Biochemist: The target is a putative nickel-responsive regulator from Saccharolobus islandicus, and the site lies mostly along its beta strands.

The target sequence is: MSAEKISISLPKELYRELEDFITRKGIPDRSKIFQIALRNYLDENREGTEIIYGIINLVYDHEEASEALTEIQHEYKDNIISTLHLHVNERLCIEAIAVKGEKSKLVELNNRLGQIRGILKARLLISFPYEKT

Our 93-residue minibinder starts as: GEESKKPFTLELTARDQTFPIEAPPGKGIAAFAIVLIFLLNPEQLKEGFDEKFEALKKIAREELGSKFTKKEFDELMAQVYAVFKEMVEILKQ

Structural biologist: Every structure and outcome here is computed, with no binding measurements involved. Each candidate carries swaps in the binder and is compared with the baseline, the best design so far.

Biochemist: Would arginine in place of Glu11, leucine in place of Phe32 and phenylalanine in place of Met87 be a step backward?

Structural biologist: Yes, predicted binding worsens greatly. In the baseline, Glu11 on the binder's first strand pairs backbones with target His85. Phe32, on the first helix, nestles against target Leu84, His85, Leu86, Ile94, Glu95 and Ala96, while Met87, on the third, grazes target Ser82. The candidate cannot be placed reliably, so contacts cannot show which swap hurts.

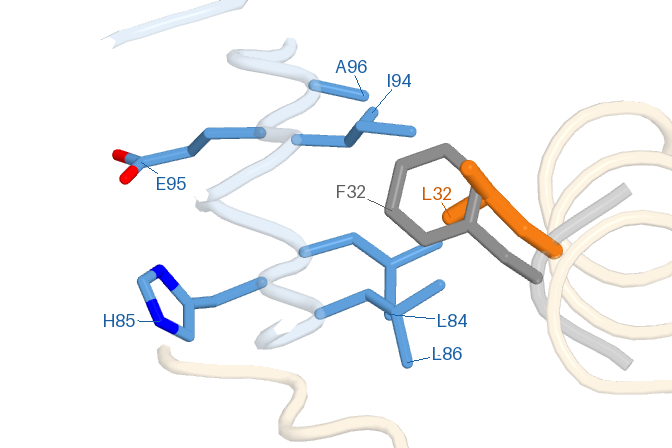
Leucine in place of Phe32 near target Leu84, Leu86 and Ile94, with the old side chain gray, the new one orange and target residues blue. These views use one predicted model apiece and draw its polar contacts as dashes; the text goes by what most predictions agree on, which may be fewer bonds.

Biochemist: How would you categorise glutamine in place of Leu36, alanine in place of Leu40 and methionine in place of Leu45?

Structural biologist: Slightly affinity-enhancing in the prediction, and this becomes the baseline. All three sit on the first helix. Leu36 lies against target Ile55, whereas glutamine meets target Ala96 and hydrogen-bonds to target Asn57. Pairing those amides may help, though the swaps aren't separated. Position 40 stays marginal, and 45 has no lasting contact.

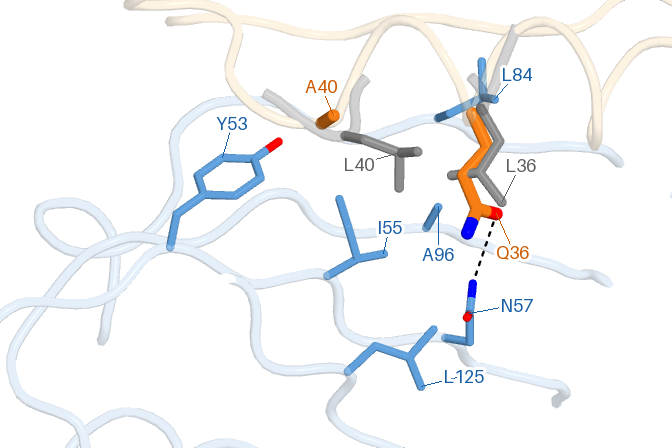
Glutamine in place of Leu36 and alanine in place of Leu40, near target Tyr53, Ile55, Asn57 and Ala96.

Biochemist: Do tyrosine in place of Phe32, valine in place of Ala60 and phenylalanine in place of Leu76 reduce affinity?

Structural biologist: Yes, predicted affinity falls sharply. Tyrosine keeps much of the ring's packing and hydrogen-bonds to the target backbone at Glu95 and Ala96, but binder Glu43 loses its salt bridge to target Lys100. Burying a hydroxyl may cost more than it returns, or the other swaps, off the interface, may disturb the fold.

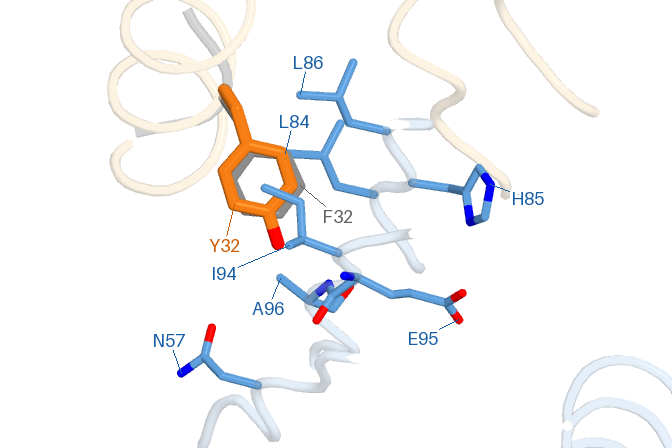
Tyrosine in place of Phe32, near target Leu84, Glu95 and Ala96.

Biochemist: Could tryptophan in place of Leu10, leucine in place of Gly28 and tryptophan in place of Glu43 boost binding?

Structural biologist: No, modelled binding is much weaker. Trp10 retains target Leu84 and Leu86, and Leu28 also leans on the latter. Trp43 trades the salt bridge for target Tyr53, Ile81 and Ala98. Meanwhile binder Phe32 loses target His85, and binder Pro42 loses target Ile81, so the added bulk may spoil the fit.

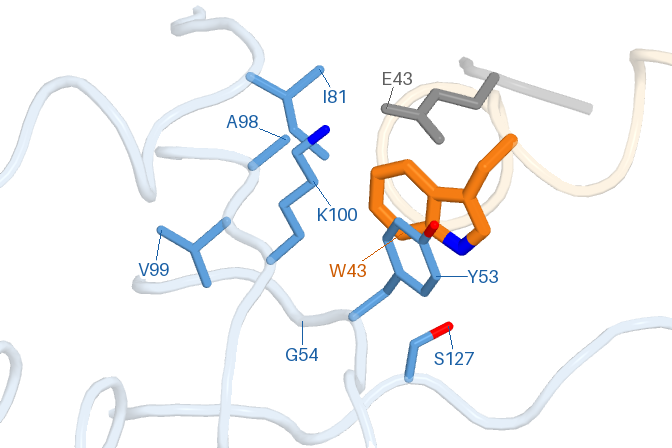
Tryptophan in place of Glu43, near target Tyr53, Ile81, Ala98 and Lys100.

Biochemist: Would serine in place of Leu10, phenylalanine in place of Val35 and tyrosine in place of Asn41 set us back?

Structural biologist: Yes, a long way, by prediction. Ser10 gives up target Leu84, which position 35 still touches. Position 41 moves from target Tyr53 to Tyr130 and the Phe128 backbone. Binder Leu12 and Leu91 lose target Leu84 and Ile81 respectively, suggesting that outlying contacts don't repay lost hydrophobic packing.

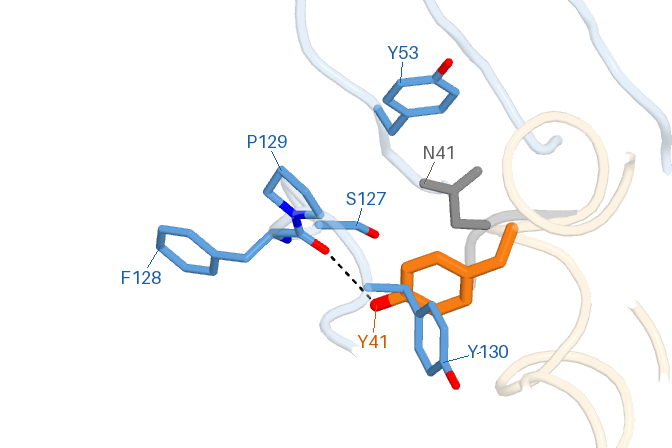
Tyrosine in place of Asn41, near target Tyr53, Phe128 and Tyr130.

Biochemist: Categorise alanine in place of Phe8, threonine in place of Glu11 and arginine in place of Lys57.

Structural biologist: Predicted to be affinity-enhancing, so all three join the baseline. Loop position 8 largely releases target Leu86, Thr11 keeps the backbone pairing with target His85, and Arg57 stays off the interface. Binder Glu43 gains target Tyr53. Threonine favors strands and might steady the pairing, but the contacts leave the cause open.

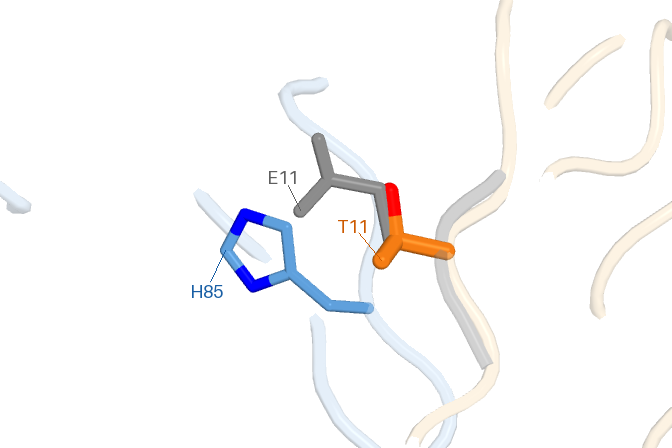
Threonine in place of Glu11, beside target His85.

Biochemist: Do tryptophan in place of Asn41, isoleucine in place of Glu43 and glutamine in place of Met87 lower affinity?

Structural biologist: No, computed affinity seems steady, and the baseline stays. Trp41 finds no stable partner, Ile43 exchanges target Tyr53 and the salt bridge for target Ile81, and Gln87 hydrogen-bonds to target Ser82. Binder Leu12, Pro42 and Leu91 lose packing, so gains and losses may cancel.

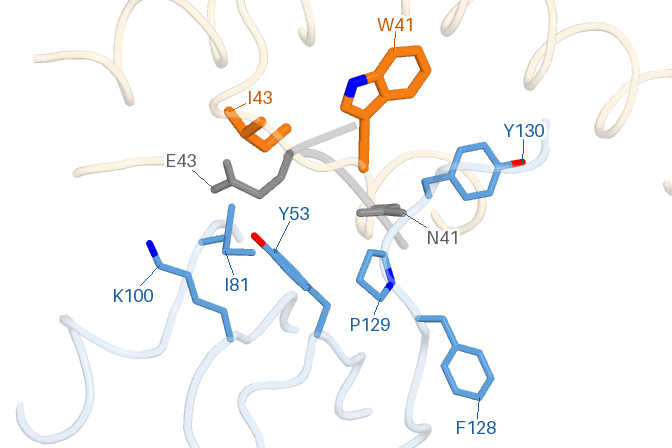
Isoleucine in place of Glu43 and tryptophan in place of Asn41, near target Tyr53, Ile81, Lys100 and Tyr130.

Biochemist: Could asparagine in place of Gly1, valine in place of Ile34 and isoleucine in place of Pro42 strengthen binding?

Structural biologist: Yes, stronger binding is expected, making this the baseline. Neither Asn1 nor Val34 holds the target, and Ile42 touches target Ile81 less than proline does. However, binder Thr13 and Leu39 gain target Ser82, and binder Glu43 gains target Ile81. Proline strains many helical positions, so replacing it may let the first helix settle, though that swap isn't isolated.

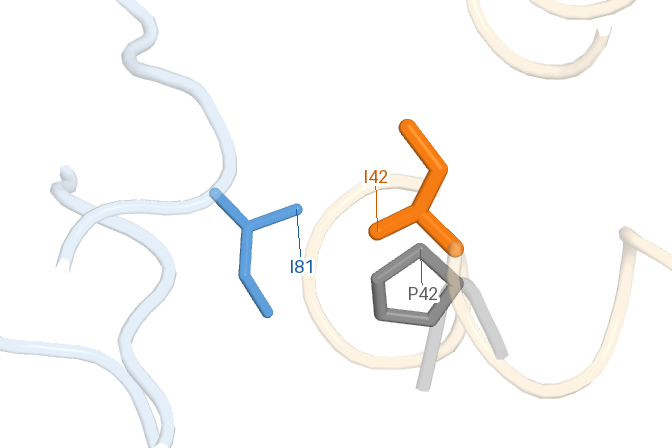
Isoleucine in place of Pro42, beside target Ile81.

Biochemist: Would glutamine in place of both Thr13 and Ala14, with leucine in place of Glu43, be a step backward?

Structural biologist: No, the prediction is more like standing still, so they aren't kept. Gln13 retains backbone pairing with target Thr83 but loses the bond to target Ser82, which Gln14 now rests against. Leu43 covers target Tyr53 and Ile81 as glutamate does, suggesting its charge is dispensable here.

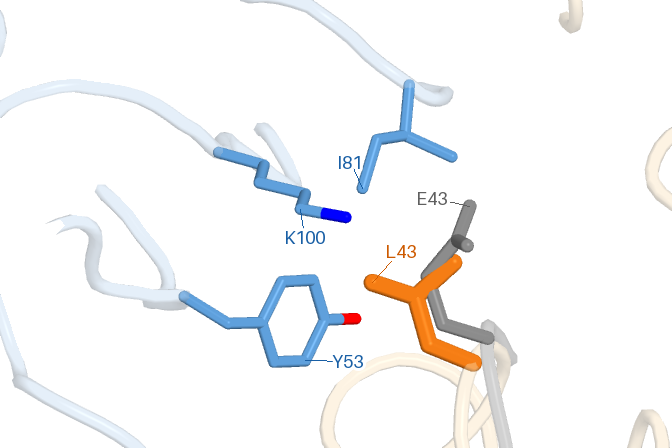
Leucine in place of Glu43, near target Tyr53, Ile81 and Lys100.

Biochemist: Which category fits tryptophan in place of Thr9, glutamine in place of Phe32 and tyrosine in place of Ala40?

Structural biologist: Affinity-reducing, as modelled. Trp9 remains peripheral, and Tyr40 adds target Leu125 and Ser127. Gln32 hydrogen-bonds to the backbone of target Leu84 but loses target His85, Glu95 and Ala96. A polar amide probably covers this largely hydrophobic patch less well than a ring.

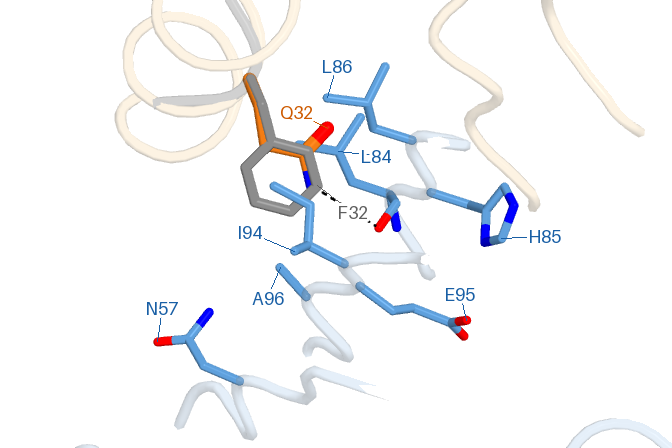
Glutamine in place of Phe32, near target Leu84, Leu86 and Ile94.

Biochemist: Do glutamine in place of Thr13, leucine in place of Gly28 and glutamate in place of Ile29 reduce affinity?

Structural biologist: Yes, predicted affinity decreases. Gln13 again loses target Ser82, and Leu28 again meets target Leu86. Glu29 puts a charge where isoleucine skims target Leu86 and Ile94. Since Gln13 also appears in a neutral candidate, I suspect that charge or crowding at 28.

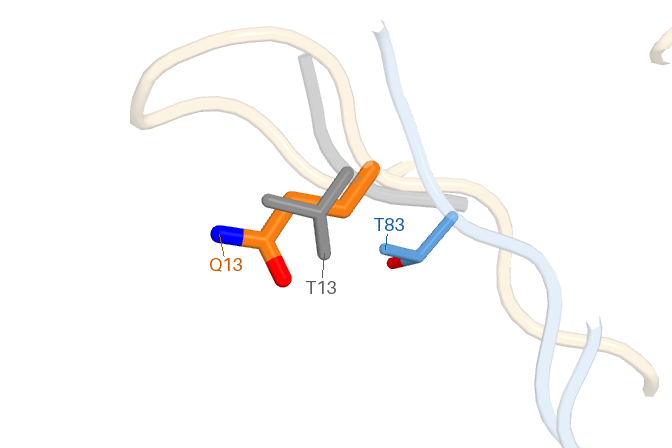
Glutamine in place of Thr13, beside target Thr83.

Biochemist: Could tryptophan in place of Thr9, serine in place of Leu12 and asparagine in place of Met87 boost binding?

Structural biologist: No, computed binding drops steeply, with no trustworthy arrangement of the complex. In the baseline, Thr9 and Met87 only brush the target, while Leu12 sits against target Leu84. Losing that hydrophobic contact is a plausible but unproven cause.

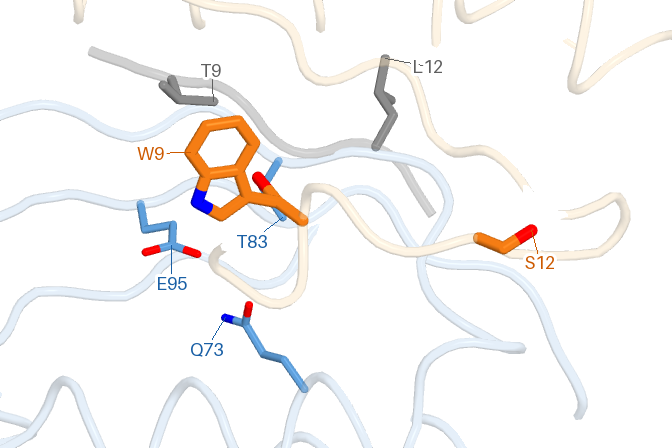
Tryptophan in place of Thr9 and serine in place of Leu12, with the old binder overlaid on the new pose and target Gln73, Thr83 and Glu95 drawn.

Biochemist: Would isoleucine in place of Thr9, methionine in place of Leu12 and serine in place of Phe32 lose ground?

Structural biologist: Yes, predicted binding worsens. Ile9 stays at the margin and Met12 preserves contact with target Leu84, but Ser32 scarcely reaches target Leu84 and Leu86. So small a side chain probably leaves the ring's space unfilled.

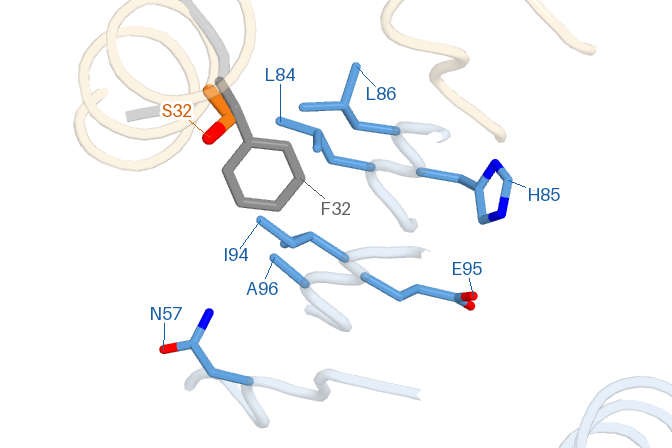
Serine in place of Phe32, near target Leu84, Leu86 and Ile94.

Biochemist: Categorise methionine in place of Thr11, alanine in place of Thr13 and isoleucine in place of Phe32.

Structural biologist: Affinity-reducing, by prediction. Both strand positions keep their backbone pairing, and Met11 adds packing against target His85, but Ala13 loses target Ser82. Ile32 retains only target Leu84 and Ile94, suggesting that hydrophobicity cannot replace the ring's breadth.

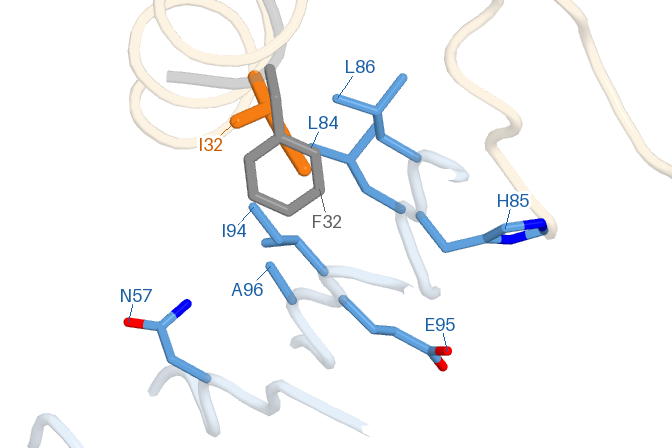
Isoleucine in place of Phe32, near target Leu84, Leu86 and Ile94.

Biochemist: Which design is best overall?

Structural biologist: The baseline carrying Asn1, Ala8, Thr11, Val34, Gln36, Ala40, Ile42, Met45 and Arg57. It is predicted to bind far better than the start, with a confidently modelled interface.

Its sequence is: NEESKKPATLTLTARDQTFPIEAPPGKGIAAFAVVQIFLANIEQMKEGFDEKFEALRKIAREELGSKFTKKEFDELMAQVYAVFKEMVEILKQ

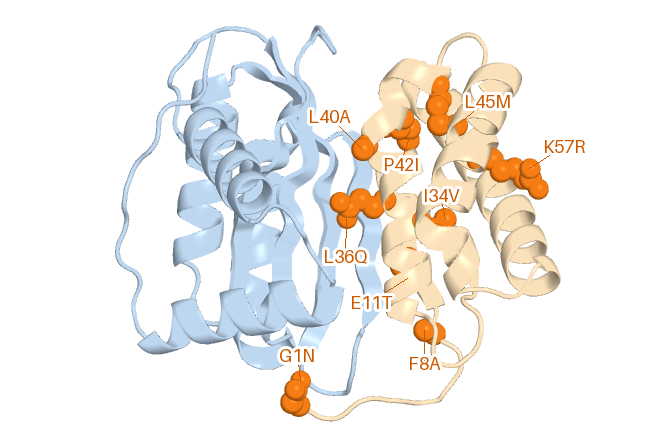
The final complex, with the target pale blue, the binder pale orange and side chains differing from the start as orange spheres.

Biochemist: So what does this target want from a binder?

Structural biologist: The predictions favor a strand whose Thr11 and Thr13 pair backbones with target His85 and Thr83, while hydrophobic Leu10 and Leu12 cover target Leu86 and Leu84. On the first helix, they favor phenylalanine at 32, nonpolar side chains at 35, 39 and 40, and a glutamine at 36 reaching target Asn57. Position 43 accepts glutamate or leucine against target Tyr53 and Ile81, with binder Leu91 also covering the latter.

They disfavor replacing Phe32, putting serine at 10 or 12, and adding bulk at 28 or charge at 29. Those swaps all come in combinations, so each warning is an inference, best supported for Phe32.